Our target was a lipocalin-like domain-containing protein from Formosa, with this sequence: MKHLFIILIAVICFSCNSDDDGARNTTFHTPTWIQGTWYVQGSTNLSGVKFTTDDFCEIESGTETCYKNIADQSNGYIFVDEDIISDTEYEFELEYEGEPGVEREVEFHFRKISETQMVSIEDGIERVTYTKQ

We began from an antibody Fv, with these two chains: VH: DVQLQESGPSLVKPSQTLSLTCSVTGDSISSGDWSWIRKFPGNRLEYMGYVDKDGDTFYNPSLKSRISITRDTSKNQYYLDLNSVTTEDTATYYCANEAFDYWGQGTLVTVSA VL: DIVLTQSPATLSVTPGNSVSLSCRASQSVLDALHWYQQKSHESPRLLIKYADERISGIPSRFSGSGSGTDFTLSINSVETEDFGMYFCQQDFVYPYTFGGGTKLEIK

Predicted complex (target, then binder):
């Protein structure tokens, strides 16, 4: 089950603050434990996820889609919002503007089980176990 | 409710410019984004481009040197111009809003000598 | 460009039976995949937006599922008014693209 909700964004003045606060982000700050290629446990298919230092990719039937370049080339219409970056969890959202002025998001949440296993979390429920390659 | 209607010639000669009008009622075109789509013989749909609420345009790269989408907010109309047409541009042309929940009826344009 | 591959190209069904139509994307489009119906001599009609969100006024026998690269439109208990063309469309990355369509016809 995917998380789907609609966010209305008000236009905000970006020149008002000197802090390193969140301008729209198109990259990933992946924790070291998650970096690598992970396939769905117990499956003979080539479905899984891949993380590098700054990128997230989905692998479906051997086809790899990596989101950093897609977001970079979107002129701010596709961006990344990271909620949890820790030694045991990584949670982030890919956000995009579906209808004018309306953002949509897809949440990704992973919890470390061991050095070679992690589980995805959807709606607070553990769903898919992955094995690191 | 929003209604869209295409109008323009049904026959255009090769090398000429295909020009179509979309008339919008039930909403102001200055408050939304408006698109052109075409359907070729054989049921292939192609997204052509849009004009946004600020009057800025975005075009399918396959058409970018030939296409122009403009609007006249005082008439509540927007327009398609497709330059240098060939017989491969024969299609049914639709106007639609950006969300594609409102479509015009479509107009068949044949490109033939 | 993202290629959307619809299968089967033609699906023959007796009214009252259920069917599933497939749309596969050449790369992930997240949930930015939409389904349209087009009957002869009519404009496309939006049925499902964002993979599974049925448009108001569309009968509940239509449902959508999937994310990423694999999407399905399901029609439970097909009615005679359902025959026609069905298209998927993505608007995740530009240029927006449509699938080649599935023709649903009476068996």
């Amino acid at each position: 089950m995917k998380h789907l909700f609609i966010i209305l964004i008000a236009v905000i003045c970006f020149s008002c603050n000197s802090d390193d606060d969140g301008a729209r982000n198109t990259t990933f700050h992946t924790p070291t434990w998650i970096q690598g290629t992970w396939y769905v446990q117990g499956s003979t298919n080539l479905s899984g996820v891949k993380f590098t230092t700054d990128d997230f990719c989905e692998i479906e039937s051997g086809t790899e889609t990596c989101y950093k370049n897609i977001a970079d080339q979107s002129n701010g219409y596709i961006f990344v919002d990271e909620d949890i970056i820790s030694d045991t969890e990584y949670e982030f959202e890919l956000e995009y503007e579906g209808e004018p002025g309306v953002e949509r998001e897809v949440e990704f949440h992973f919890r470390k089980i061991s050095e070679t296993q992690m589980v995805s979390i959807e709606d607070g429920i553990e769903r898919v176990t992955y094995t690191k390659q | 409710d929003v209604q869209l209607q295409e109008s323009g010639p049904s026959l255009v000669k090769p090398s000429q410019t295909l020009s179509l009008t979309c008339s919008v009622t039930g909403d102001s075109i200055s408050s939304g984004d408006w698109s052109w789509i075409r359907k070729f013989p054989g049921n292939r749909l192609e997204y052509m481009g849009y004009v946004d609420k600020d009057g800025d345009t975005f075009y399918n790269p396959s058409l970018k040197s030939r296409i122009s989408i403009t609007r006249d907010t005082s008439k509540n109309q927007y327009y398609l111009d497709l330059n240098s047409v060939t017989t491969e541009d024969t299609a049914t042309y639709y106007c639609a809003n950006e969300a594609f929940d409102y479509w015009g009826q479509g107009t068949l344009v044949t490109v033939s000598a | 460009d993202i290629v959307l591959t619809q299968s089967p190209a033609t699906l023959s069904v007796t009214p009252g039976n259920s069917v599933s139509l497939s749309c596969r994307a050449s790369q992930s489009v997240l949930d930015a995949l939409h389904w349209y119906q087009q009957k002869s001599h009519e404009s496309p009609r939006l049925l499902i937006k964002y993979a599974d969100e049925r448009i108001s006024g569309i009968p509940s026998r239509f449902s959508g599922s999937g994310s990423g690269t694999d999407f399905t439109l399901s029609i439970n208990s097909v009615e005679t008014e359902d025959f026609g063309m069905y298209f998927c469309q993505q608007d995740f990355v530009y240029p927006y693209t449509f699938g080649g369509g599935t023709k649903l016809e009476i068996k």

I'll number residues sequentially along each chain shown, rather than by an antibody convention. Binder residues carry VH or VL; all others are the target's. Every structure and effect on binding you'll hear about was computed, not measured.

The site lay mostly on strands, with a helix supplying Y67 and I70. VL L30 and VL F92 rested on a hydrophobic patch around Y67 and Y96. Nearby, VL D31 and VL E53 formed salt bridges with R104, and VL K49 formed one with E99.

We started with VL Y50->R, in CDR-L2, a mutant predicted to bind far less avidly than the starting design, our incumbent. The tyrosine had lain against Y96, G98 and R104 and hydrogen-bonded to the E99 backbone. With arginine, no reliable pose emerged. A positive charge beside R104 was plausibly unwelcome, though that is only an inference.

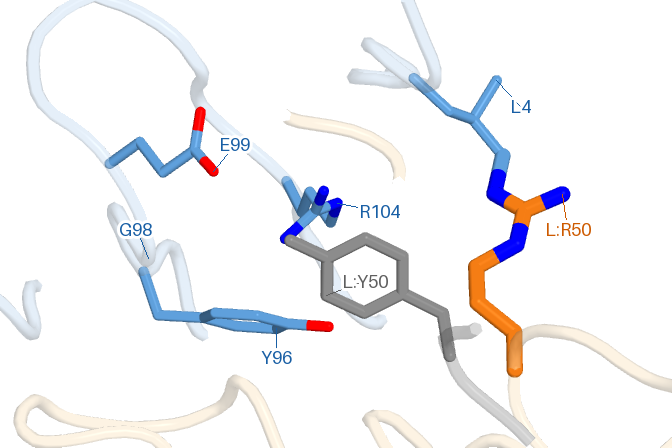
VL Y50->R near Y96, G98, E99 and R104, with the old side chain gray, the new one orange and target residues blue. Each close-up shows one of several predicted models, with close polar atoms joined by dashes; a bond that most other predictions lack is treated as absent in the text.

With VH D33->A, in CDR-H1, predicted engagement of the target intensified, and this mutant became the incumbent. The aspartate had only grazed P100, and the alanine made no lasting contact. VL Y50 even lost its contacts with G98 and the E99 backbone, so the contacts didn't explain the gain. Perhaps removing an acid near an acidic stretch of target helped.

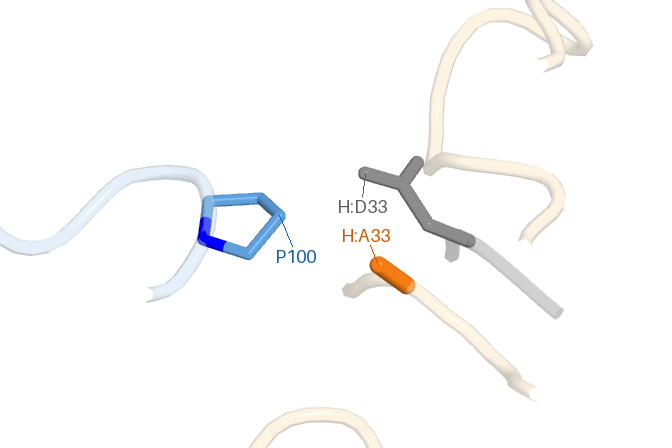
VH D33->A beside the target's P100.

Between the incumbent and VL L30->V, in CDR-L1, the better predicted binder was the incumbent, by far. Leucine had reached Y67, L94, Y96 and V106. Valine, one carbon shorter, lost L94, and VL F92 lost I70. A hydrogen bond from VL S28 to E58 and packing of VL Y50 against Y96 appeared, but apparently couldn't make up for an underfilled patch.

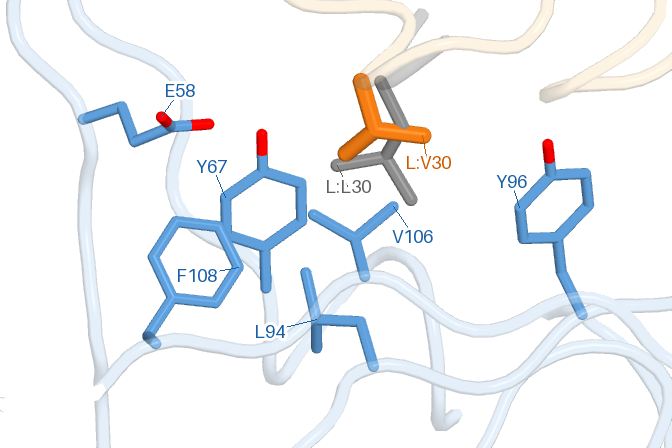
VL L30->V among Y67, L94, Y96 and V106.

We then examined VL F92->N, in CDR-L3, and computed binding was greatly diminished. The phenylalanine had nestled among Y67, I70, I78 and Y96, whereas the mutant couldn't be placed with confidence. A small polar amide was presumably a poor substitute for a ring in such oily surroundings.

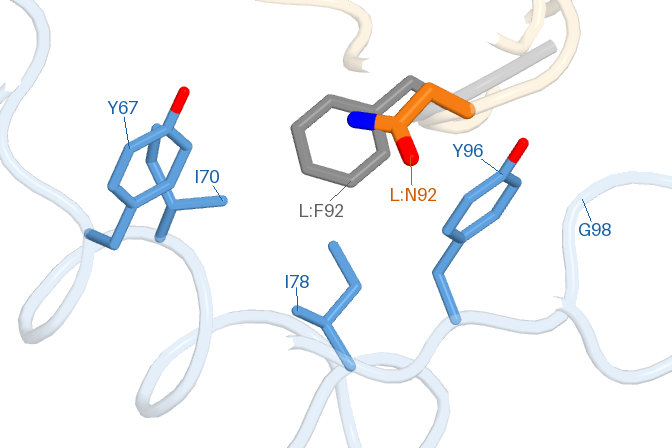
VL F92->N laid onto the earlier design's pose, with Y67, I70, I78 and Y96.

Next we looked at VH Y50->F together with VH A99->K, and the predicted call was reduced binding. Neither ring at VH 50, in CDR-H2, held a steady contact. At VH 99, in CDR-H3, lysine merely brushed the target's E99, as alanine had, without forming a salt bridge. The contacts offered no explanation, and neither replacement could be blamed alone.

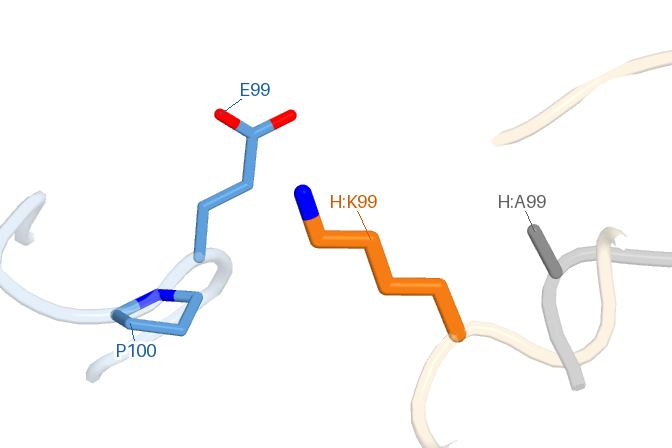
VH A99->K near the target's E99 and P100.

By the model's reckoning, VL L30->F was a much weaker binder than the incumbent. Leucine's fit against Y67, L94, Y96 and V106 gave way to an uncertain pose. Phenylalanine is hydrophobic too, but larger and flatter, so, taken with valine, it suggested that shape mattered here.

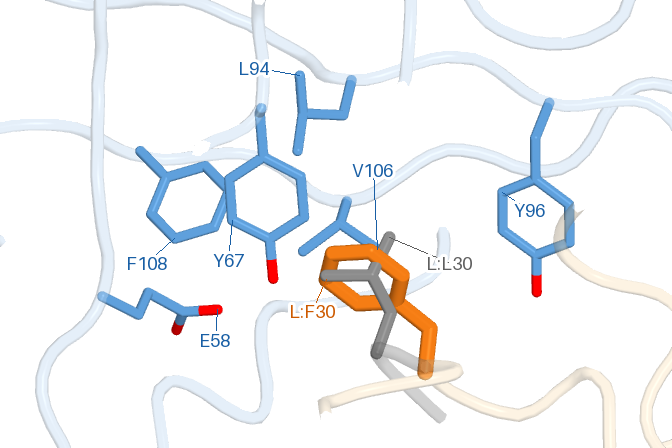
VL L30->F with Y67, L94, Y96, V106 and F108.

The VL L30->K mutant was expected to bind far less avidly than the incumbent. It yielded no dependable pose either. Lysine has length, but in leucine's place it would probably have buried a charge against L94 and V106, which is costly.

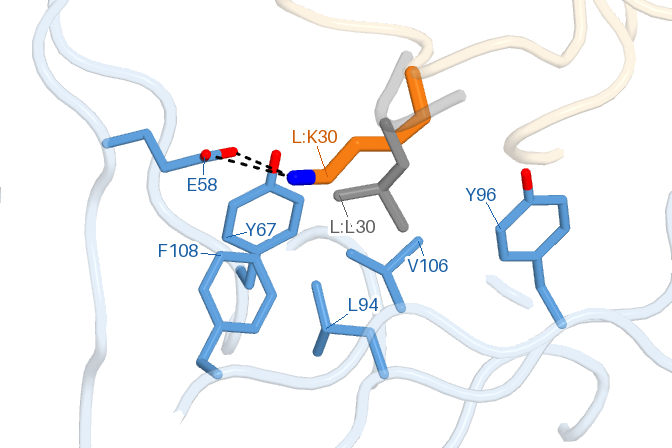
VL L30->K amid Y67, L94, Y96 and V106.

With VL Y50->F and VL E53->P together, modelled engagement waned sharply against the incumbent. Phenylalanine kept the tyrosine's packing against R104, but proline gave up the glutamate's salt bridge to it. Elsewhere, VL Y94 met Y77, and VL D70 came near the like-charged E60. The lost bridge, the missing hydroxyl or proline's constraint on CDR-L2 could each have contributed; this mutant didn't separate them.

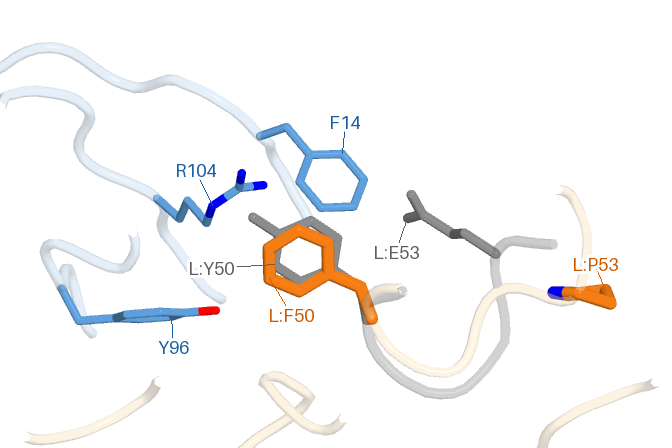
VL Y50->F and VL E53->P near Y96 and R104, with the old binder laid onto the new pose.

Of the incumbent and VL Y50->L, neither was the clearly better predicted binder, so the incumbent stayed. Leucine still leaned on R104 and also reached L4. Salt bridges from VL D31 and VL E53 to R104, and from VL K49 to E99, disappeared, while VL D91 gained one to R104. An aromatic ring thus seemed dispensable at VL 50, and the charge pairs seemed able to rearrange.

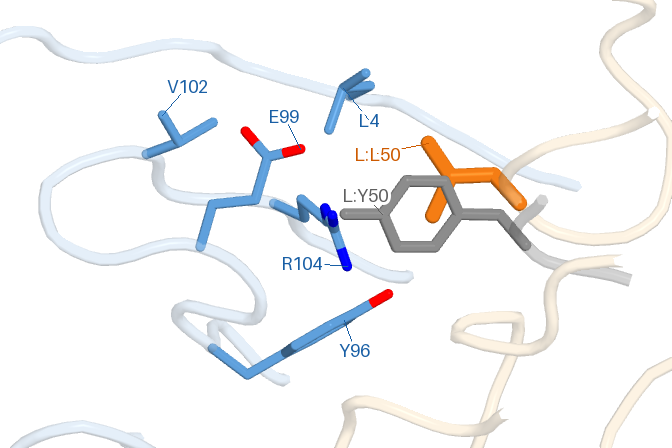
VL Y50->L with L4, Y96, E99 and R104.

We examined the framework replacement VL K49->I, which greatly diminished predicted binding. Lysine had paired with E99; isoleucine couldn't, and no trustworthy pose was found. Losing a positive charge near acidic target residues may have hurt. Remember, though, that the previous mutant lost the same bridge at no clear cost, so the bridge alone was an incomplete explanation.

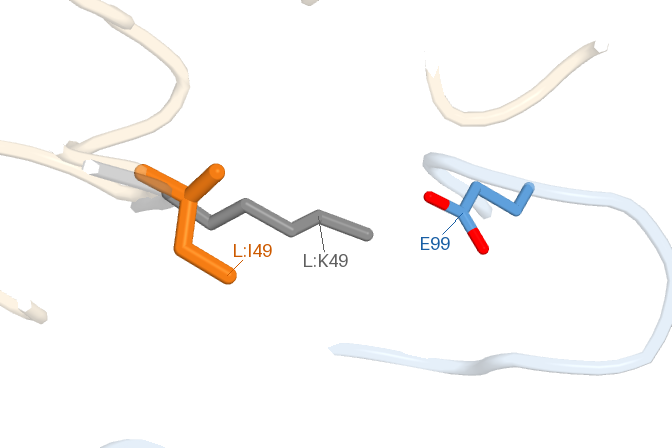
VL K49->I beside the target's E99.

For VL A32->T, in CDR-L1, the predicted call was a large reduction in binding. Alanine had sat against Y96 and hydrogen-bonded to it through its own backbone. Threonine still touched Y96 but lost that bond, and the pose shifted, with VL F92 leaving Y96 and VL Y94 meeting N75. There was probably too little room for a branched side chain.

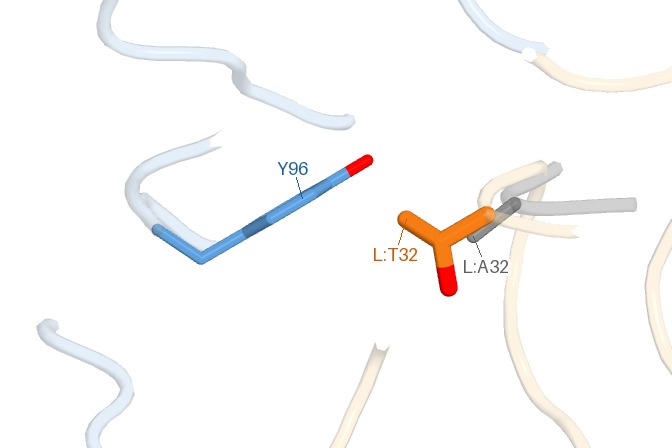
VL A32->T next to the target's Y96.

By the model's reckoning, VL D31->N, also in CDR-L1, bound much more weakly than the incumbent. Asparagine kept the hydrogen bond to Y96 and added packing against V106, while VL Y50 gained contact with Y96. What went missing was the salt bridge to R104. Because the two side chains are nearly the same shape, this pointed to the negative charge as the valuable feature.

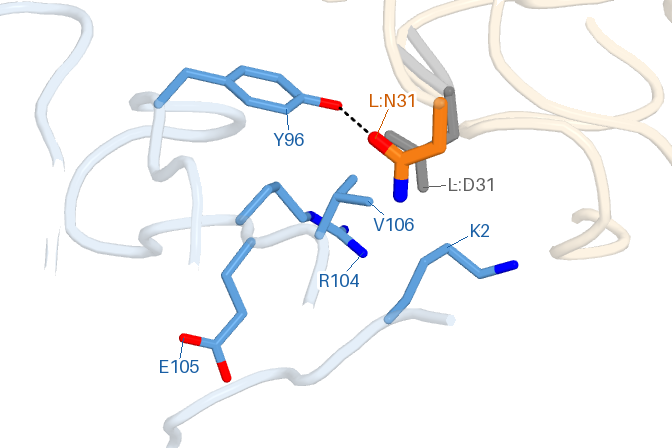
VL D31->N with Y96, R104 and V106.

The VL D91->S mutant, in CDR-L3, was predicted to bind more avidly than the incumbent, and it took over, carrying VH D33->A along. Aspartate had simply rested against G98; serine did so too and hydrogen-bonded to its backbone. VL Y50 also bonded to that backbone, VH E98 met V102, and VH F100 met P100, although the bridge from VL K49 to E99 was lost. A small neutral hydroxyl plausibly suited a spot flanked by E97 and E99 better than another acid did.

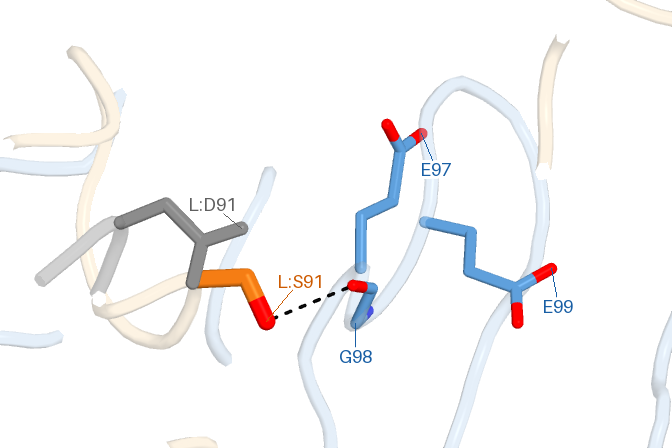
VL D91->S alongside the target's E97, G98 and E99.

With VL D31->W, computed engagement waned steeply relative to that new incumbent. Aspartate had held both Y96 and R104, and the tryptophan mutant found no convincing pose. Like asparagine, tryptophan removed the charge, and its bulk may have added crowding.

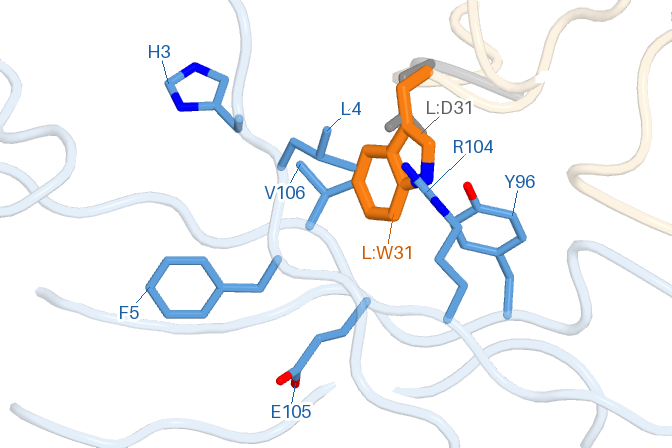
VL D31->W laid onto the earlier design's pose, near Y96, R104 and V106.

Between the incumbent and the mutant combining VH E98->G with VL Y94->R, the better predicted binder was the mutant, and both replacements were kept. In CDR-H3, glutamate had touched V102 but sat near the like-charged E99; glycine only skimmed E99 and P100. In CDR-L3, tyrosine had lain against Y77 and E97 and hydrogen-bonded to the latter. Arginine kept Y77, formed a salt bridge with E97 and bonded to its backbone.

Meanwhile, VL Y50 regained the target's Y96, VH F100 and VL Y96 left P100, and VL Y96 lost its bond to the E97 backbone. Both replacements plausibly improved the charge match with this acidic stretch, but neither was tested alone.

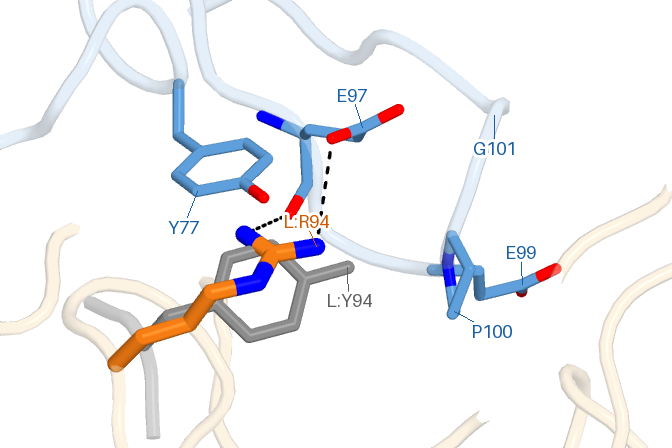
VL Y94->R with Y77, E97, E99 and P100.

That mutant was the best overall, predicted to bind far better than the start and with a confidently modelled interface. It carried VH D33->A, VH E98->G, VL D91->S and VL Y94->R.

Here is its sequence: VH: DVQLQESGPSLVKPSQTLSLTCSVTGDSISSGAWSWIRKFPGNRLEYMGYVDKDGDTFYNPSLKSRISITRDTSKNQYYLDLNSVTTEDTATYYCANGAFDYWGQGTLVTVSA VL: DIVLTQSPATLSVTPGNSVSLSCRASQSVLDALHWYQQKSHESPRLLIKYADERISGIPSRFSGSGSGTDFTLSINSVETEDFGMYFCQQSFVRPYTFGGGTKLEIK

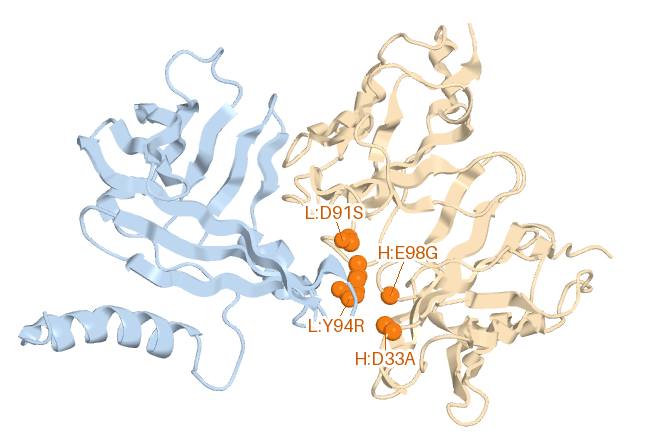
The whole final complex, with the target pale blue, the binder pale orange and side chains that differ from the start as orange spheres.

So what did this target want? The predictions favored an interface carried mainly by VL. On the hydrophobic patch, they favored leucine at VL 30, phenylalanine at VL 92 and a small alanine at VL 32 against Y96. Facing R104, they favored an acid at VL 31 and tyrosine or leucine at VL 50. They also supported keeping VL K49 and, less certainly, VL E53. VL Q27, VL S28 and VL T69 contacted the target too, but went untested.

Along E97 to P100, the predictions favored a less acidic binder: alanine at VH 33, serine at VL 91 and, as a pair, glycine at VH 98 with arginine at VL 94. They didn't reward positive charge everywhere, since arginine at VL 50 and lysine at VL 30 both fared badly. The other things they argued against were resizing VL 30, enlarging VL 32, making VL 92 small and polar, and taking the charge from VL 31.